# Designing a nanobody against a Bacteroidales periplasmic heavy metal sensor

The target was a periplasmic heavy metal sensor from Bacteroidales, possibly a single domain of it.

Target sequence: MKLQKMILSLIMAMVIAIPGYAQEKQNIDRKEWFKELRQYKHSFLAKELELTKEQEAKFFPIYDEMDDALWKVNRETRGLERKIAKADGKVSDLEYEKAAEAMFETKSKEGAIEKQYFAKLKSVLTPKQLFQLKRAERKFTDKLMKEHSKARAAKK

Starting nanobody (numbered sequentially, like the target): QVKLQESGGGLVQPGGSLRLSCASSVPLSDLYRTGWYRQAPGKQRELVAGINPFGETLYADSVKGRFTISRDDAKNTVFLQMNSLTTEDTAVYYCNARRFIGITLLGYWGQGTQVTVSS

All structures and effects on binding described here are a model's predictions, not experimental measurements.

## Round 1

Replacing tyrosine 32 to glycine in CDR1 and isoleucine 101 to proline in CDR3 was computed to be unfavorable. Tyr32 had rested against target Gln39 and Tyr40, while Ile101 only grazed target Glu147. The variant could not be placed reliably, but losing the aromatic ring was a plausible cost. The starting design remained the parent.

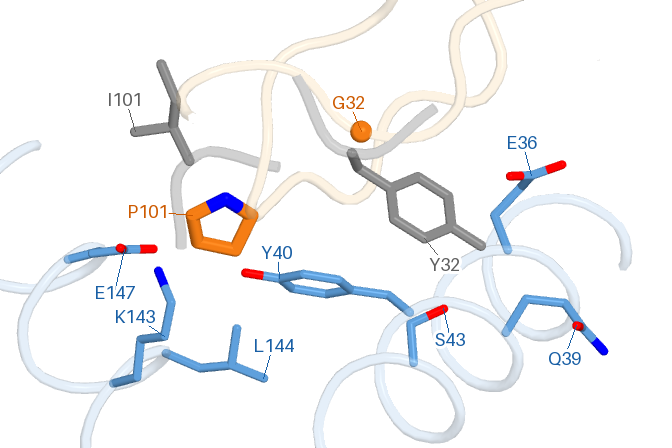
Tyrosine 32 to glycine and isoleucine 101 to proline on the parent's pose, near target Gln39, Tyr40 and Glu147, with old side chains gray, new ones orange and target residues blue. Here and below, any dashes link polar atoms that lie close in one sampled model; the text counts only contacts that most of the models share.

## Round 2

With asparagine 52 to isoleucine in CDR2 and tyrosine 108 to proline in CDR3, the nanobody was much less likely to bind, by the model. Asn52 had only brushed target Ser43, and Tyr108 target Gln23 and Glu24. Such light contacts did not explain the result, though proline may have distorted the loop.

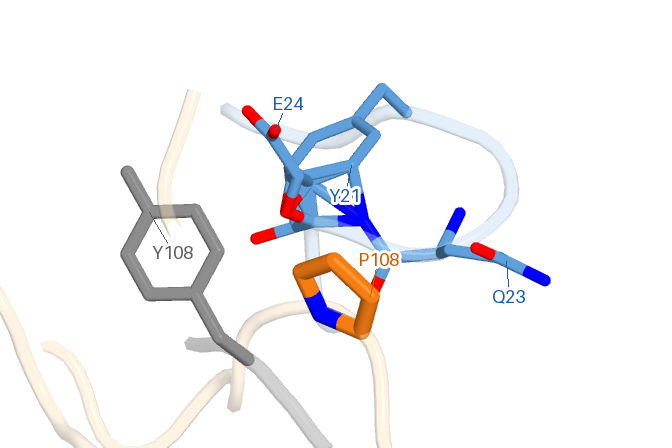
Tyrosine 108 to proline on the parent's pose, beside target Tyr21, Gln23 and Glu24.

## Round 3

Phenylalanine 54 to tyrosine in CDR2, with threonine 104 to alanine in CDR3, was predicted to diminish binding sharply. Phe54 had lain against target Ser43, and Thr104 against target Pro19. No dependable pose emerged, leaving the added hydroxyl and the shortened side chain both suspect.

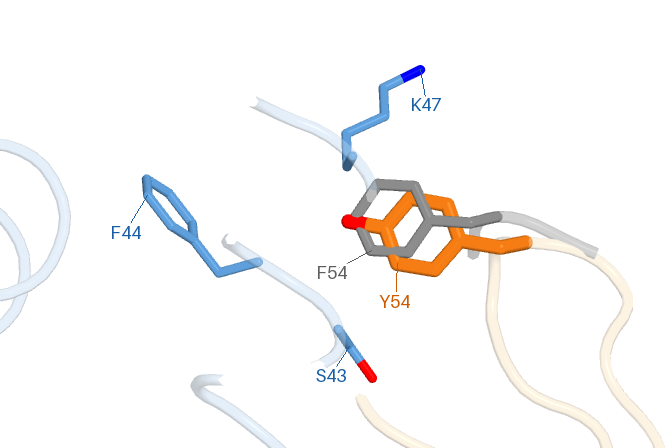
Phenylalanine 54 to tyrosine, with target Ser43, Phe44 and Lys47.

## Round 4

After glycine 102 to asparagine and glycine 107 to threonine, both in CDR3, the modelled interface deteriorated. The glycines had made backbone hydrogen bonds to target Glu147 and Glu24, respectively. Side chains may have hindered those close approaches, although the variant's position was too uncertain to tell.

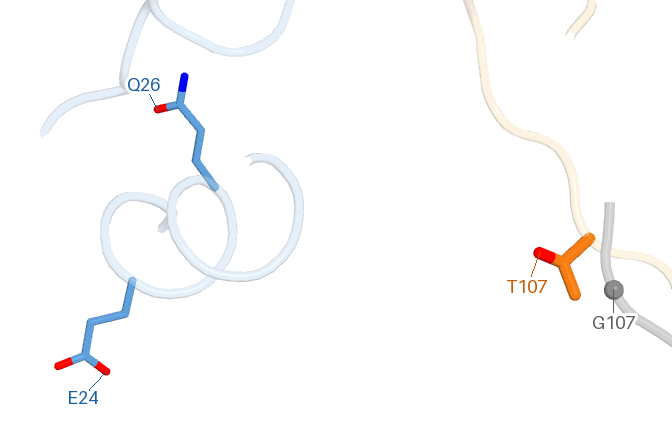
Glycine 107 to threonine, near target Glu24 and Gln26.

## Round 5

Tyrosine 32 to tryptophan and isoleucine 103 to leucine, in CDR3, were together predicted to boost binding. Trp32 kept the contacts with target Gln39 and Tyr40, reached Ser43 and hydrogen-bonded to Glu36, as suits a broad ring carrying an NH donor. Leu103 retained the backbone hydrogen bond and packing with target Trp33, while exchanging Leu10 for Leu37.

The pose shifted, bringing binder Phe54 onto target Tyr40 and binder Asp30 into a salt bridge with target Lys150. Asp30 also approached the like-charged target Glu147, which lost its bond to binder Gly102. This variant became the parent.

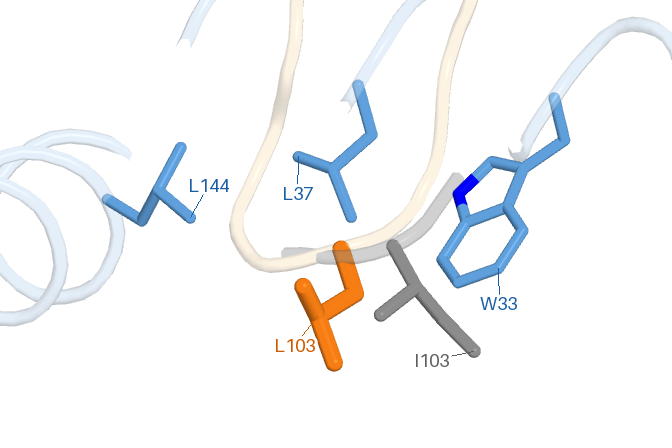
Isoleucine 103 to leucine, with the old binder laid onto the new pose, near target Trp33, Leu37 and Leu144.

## Round 6

The modelled interface improved with proline 53 to serine in CDR2 and phenylalanine 100 to tryptophan in CDR3. Neither residue at 53 made a lasting target contact. Like Phe100, Trp100 covered target Glu36, Leu37 and Tyr40, but it added Trp33 and left Leu144, which binder Leu103 picked up as the pose adjusted. The larger ring plausibly filled this aromatic patch better, although serine may also have helped. Binder Asp30 lost both its charge interactions, and Ile101 left target Ala151. Both replacements were carried forward.

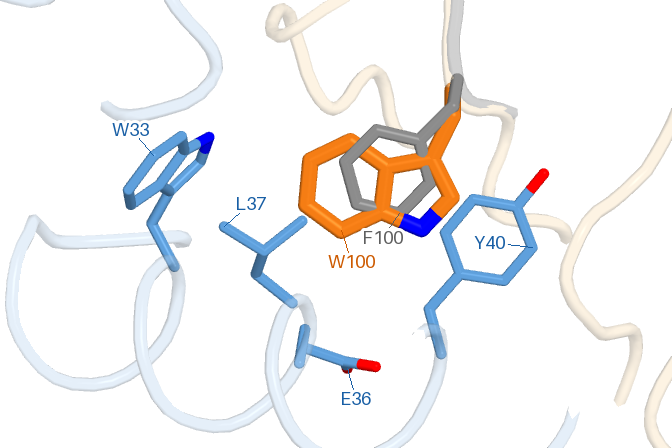
Phenylalanine 100 to tryptophan, with the old binder laid onto the new pose, near target Trp33, Glu36, Leu37 and Tyr40.

## Round 7

Leucine 103 to tyrosine and leucine 105 to tyrosine, both in CDR3, were computed to be strongly unfavorable. Locally they looked reasonable: Tyr103 held target Trp33 and Leu144 and traded Met6 for Leu37 and Met145, while Tyr105 kept target Ile28 and Glu36 and hydrogen-bonded to the latter. However, the pose moved, and binder Arg98 in CDR3 lost its salt bridges to target Glu32 and Glu36. That loss probably outweighed the gains.

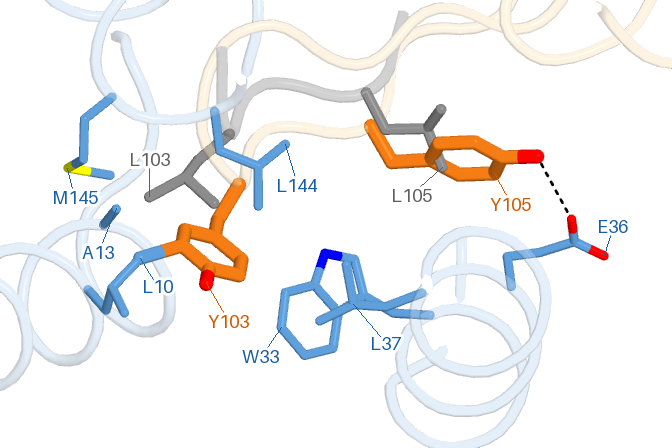
Leucines 103 and 105 to tyrosine, among target Trp33, Glu36, Leu37, Leu144 and Met145.

## Round 8

Reverting tryptophan 32 to tyrosine and tryptophan 100 to phenylalanine left the design less likely to bind, by the model. Tyr32 kept only target Tyr40, losing Gln39, Ser43 and the Glu36 hydrogen bond. Phe100 no longer reached target Trp33, and binder Phe54 came off target Tyr40. Since binder Ser53 and Leu103 were still present, this supported the tryptophans as a pair, without separating them.

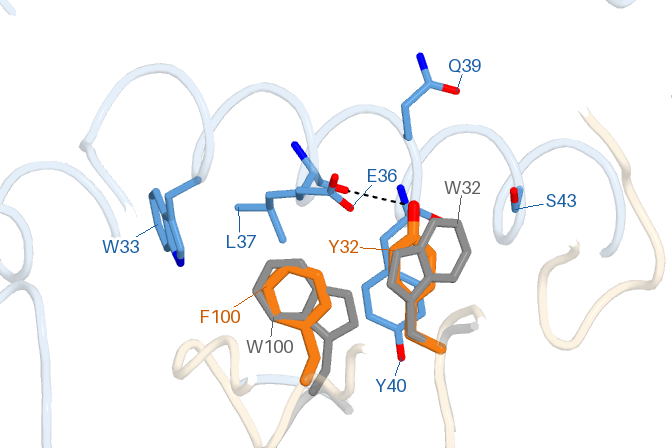
Tryptophan 32 to tyrosine and tryptophan 100 to phenylalanine, with target Trp33, Glu36, Gln39, Tyr40 and Ser43.

## Round 9

Glutamate 56 to leucine in CDR2, with arginine 98 to serine, made the modelled interface deteriorate markedly. Leu56 relieved a like-charge approach to the target's own Glu56, but gave up a hydrogen bond to target Ser43. Short, neutral Ser98 merely skimmed target Gln26, where arginine had lain along Ile28 and paired with Glu32 and Glu36. Binder Phe54 and Leu103 also lost contacts as the pose shifted.

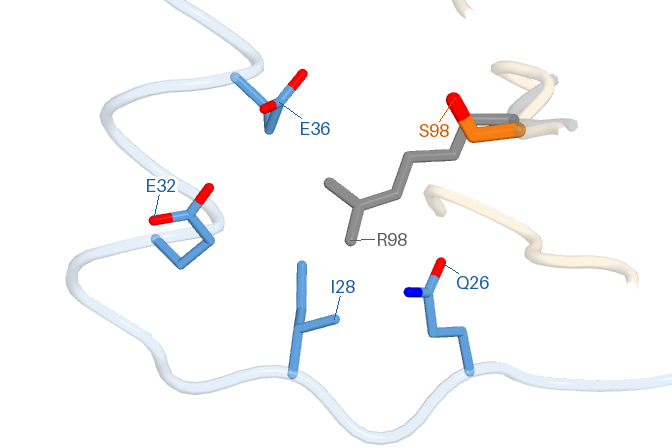
Arginine 98 to serine, with target Gln26, Ile28, Glu32 and Glu36.

## Round 10

Tryptophan 32 to phenylalanine and arginine 98 to asparagine were predicted to diminish binding greatly. Phe32 still met target Gln39 and Tyr40 but had no donor for Glu36, and Asn98 lost both salt bridges. In the shifted pose, binder Glu56 left target Ser43 to pair with Lys53, CDR3 gained backbone bonds to target Glu24 and Gln26, and binder Phe54 left target Tyr40 and Phe44. The new bonds apparently could not make up for releasing the acidic patch.

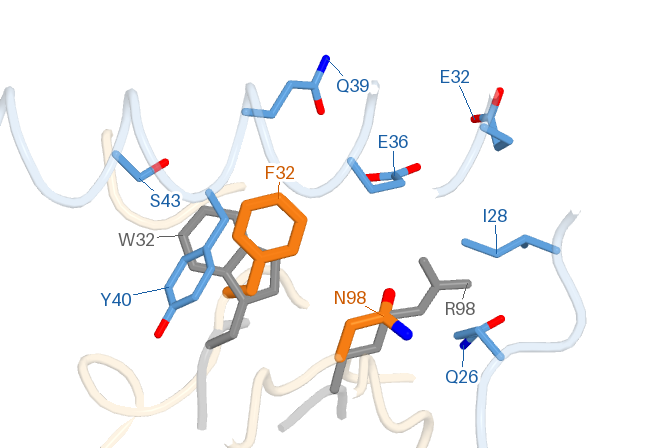
Tryptophan 32 to phenylalanine and arginine 98 to asparagine, near target Glu32, Glu36, Gln39 and Tyr40.

## Round 11

Tryptophan 100 to tyrosine and leucine 106 to glycine, in CDR3, were computed to be highly unfavorable. Trp100 had spanned target Trp33 to Tyr40, whereas Leu106 lay only lightly against target Gly20 and Ile28. The model found no convincing placement; a smaller ring and a looser loop were both possible causes.

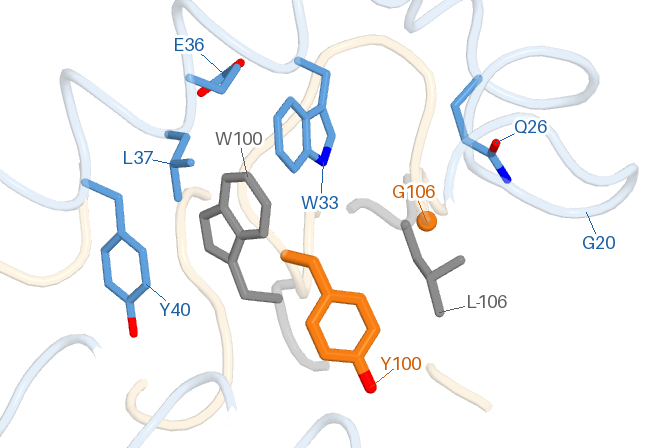
Tryptophan 100 to tyrosine and leucine 106 to glycine on the parent's pose, near target Gly20, Trp33, Leu37 and Tyr40.

## Round 12

The model judged binding far less likely after glycine 102 to aspartate and leucine 103 to valine. The nanobody settled differently, with Asp102 making no persistent contact and Val103 meeting target Leu10 and Ala13 instead of Met6, Trp33 and Leu144. Valine may have been too short, or aspartate unwelcome near target Glu147, which the glycine had grazed.

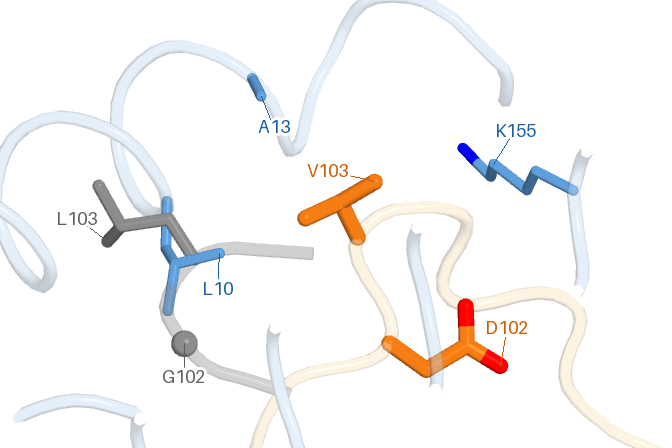
Glycine 102 to aspartate and leucine 103 to valine, with the old binder laid onto the new pose, near target Leu10, Ala13 and Lys155.

## Round 13

With leucine 105 to arginine and glycine 107 to tyrosine, the modelled interface deteriorated severely. Leu105 had nestled against target Ile28 and Glu36, with Gly107 just reaching target Gln26 and Ile28. Arginine might have complemented the glutamate, but no reliable pose formed, perhaps because the larger side chains crowded this stretch.

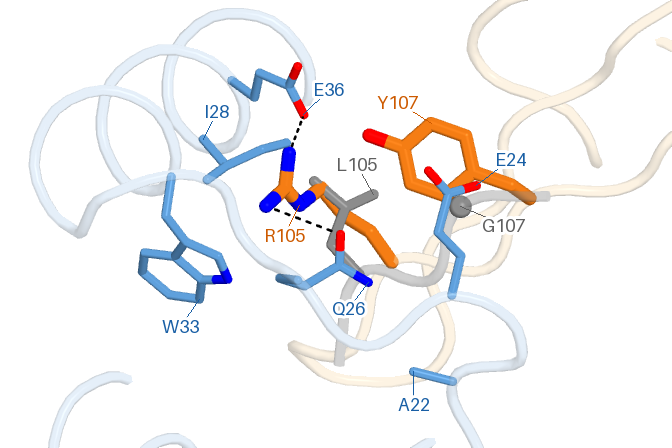
Leucine 105 to arginine and glycine 107 to tyrosine, near target Gln26, Ile28 and Glu36.

## Round 14

Asparagine 52 to aspartate and leucine 105 to asparagine were predicted to diminish binding substantially. The first added charge near target Ser43, and the second withdrew a hydrophobic partner from target Ile28. Without a trustworthy pose, neither could be singled out.

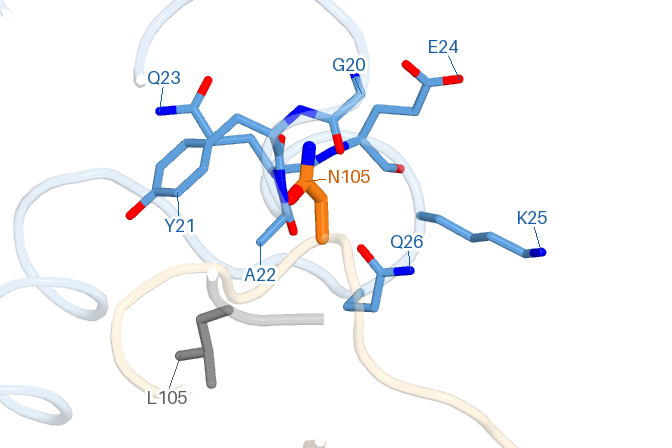
Leucine 105 to asparagine on the parent's pose, beside the target stretch from Gly20 to Gln26.

## Round 15

Arginine 33 to lysine in CDR1, with glycine 102 to glutamate, was computed to be very unfavorable. Lys33 preserved the salt bridge to target Glu36, and the shifted pose even restored the one between binder Asp30 and target Lys150. Glu102 left the vicinity of target Leu144, Glu147 and His148 and only brushed Lys155. The contacts explained little, although every side chain tried at 102 had accompanied a setback.

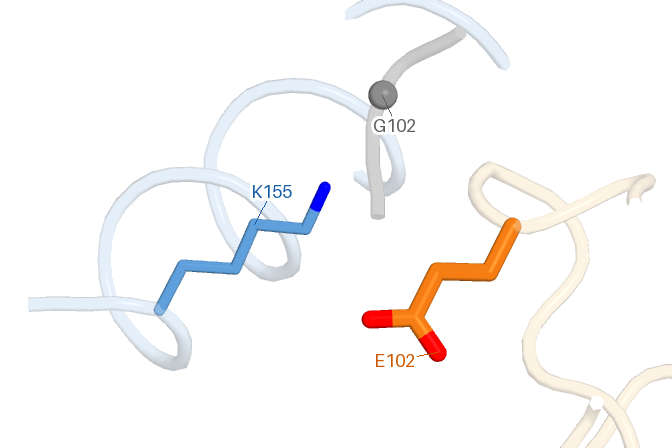
Glycine 102 to glutamate, with the old binder laid onto the new pose, near target Lys155.

## Round 16

Glutamate 56 to lysine and leucine 105 to serine left the nanobody much less likely to bind, by the model. Lysine might have attracted target Glu56, but it replaced the hydrogen-bond partner of target Ser43, while serine offered target Ile28 little surface. The pose was unresolved, so any benefit of the charge reversal could not be seen.

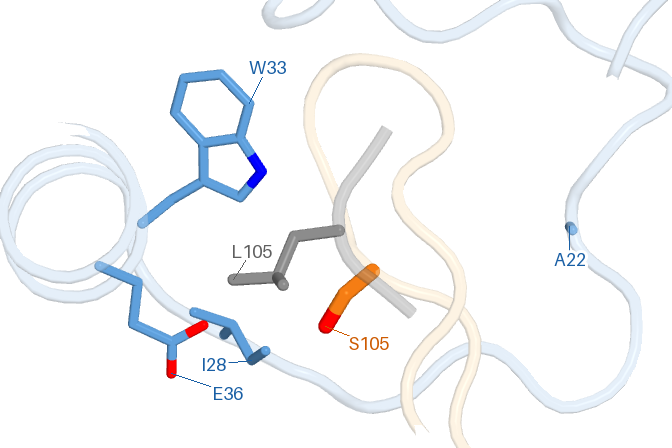
Leucine 105 to serine, near target Ile28, Trp33 and Glu36.

## Round 17

Glycine 55 to asparagine in CDR2 and threonine 104 to isoleucine were predicted to boost binding. Position 55 had no stable target contact before or after. Thr104 had none in the parent either, but Ile104 lay against target Ala17, Ile18 and His148. Binder Ile101 and Leu106 also gained target Tyr21, and Leu103 gained target Met145. An enlarged hydrophobic contact seemed the likeliest explanation, though Asn55 was not tested separately. Both replacements were kept.

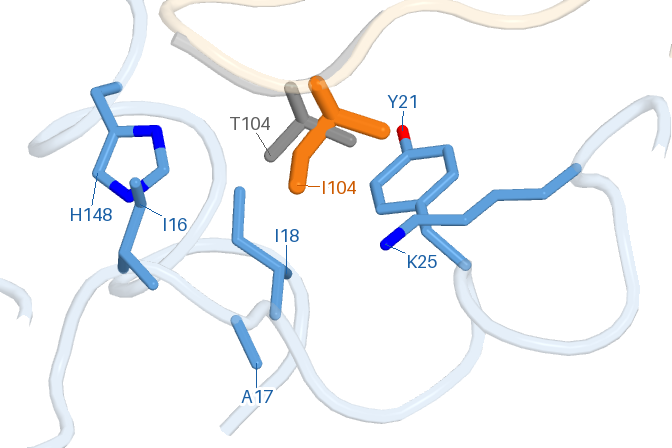
Threonine 104 to isoleucine, among target Ala17, Ile18, Tyr21 and His148.

## The final design

The best design combined the replacements from rounds 5, 6 and 17. By the model it was far more likely to bind than the starting nanobody, with moderate confidence in its interface.

Final sequence: QVKLQESGGGLVQPGGSLRLSCASSVPLSDLWRTGWYRQAPGKQRELVAGINSFNETLYADSVKGRFTISRDDAKNTVFLQMNSLTTEDTAVYYCNARRWIGLILLGYWGQGTQVTVSS

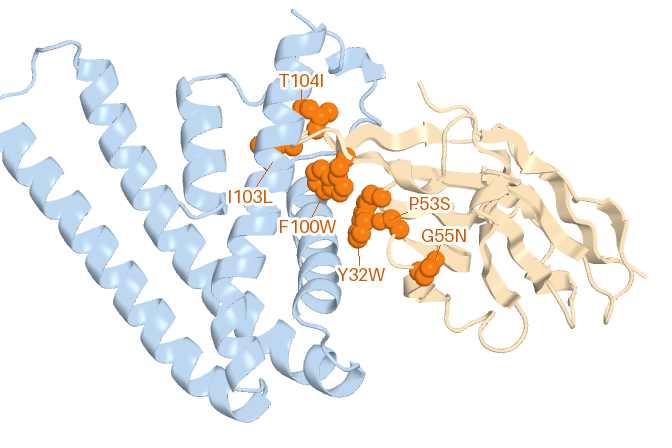
The final complex, with the target pale blue, the binder pale orange and side chains differing from the start shown as orange spheres.

## What the target wants

The predictions favored large aromatics along the target helix from Trp33 to Lys47: tryptophans at binder positions 32 and 100, and phenylalanine at 54. Target Glu36 was a polar hub, engaged by binder Trp32, Arg33 and Arg98, with Arg98 also reaching target Glu32.

They also favored an aliphatic CDR3. Binder Leu103 sat among target Ile7, Ile16, Trp33, Leu144, Met145 and His148, Ile104 met target Ala17 and Ile18, Leu105 covered target Ile28, and Ile101 and Leu106 met target Tyr21.

The model disfavored variants with smaller rings at binder positions 32 or 100, short neutral residues at 98, polar residues at 105, or side chains replacing Gly102 and Gly107. Variants replacing binder Glu56 also fared poorly, despite its like-charged neighbor. Because every replacement came paired with another, these preferences remain inferences.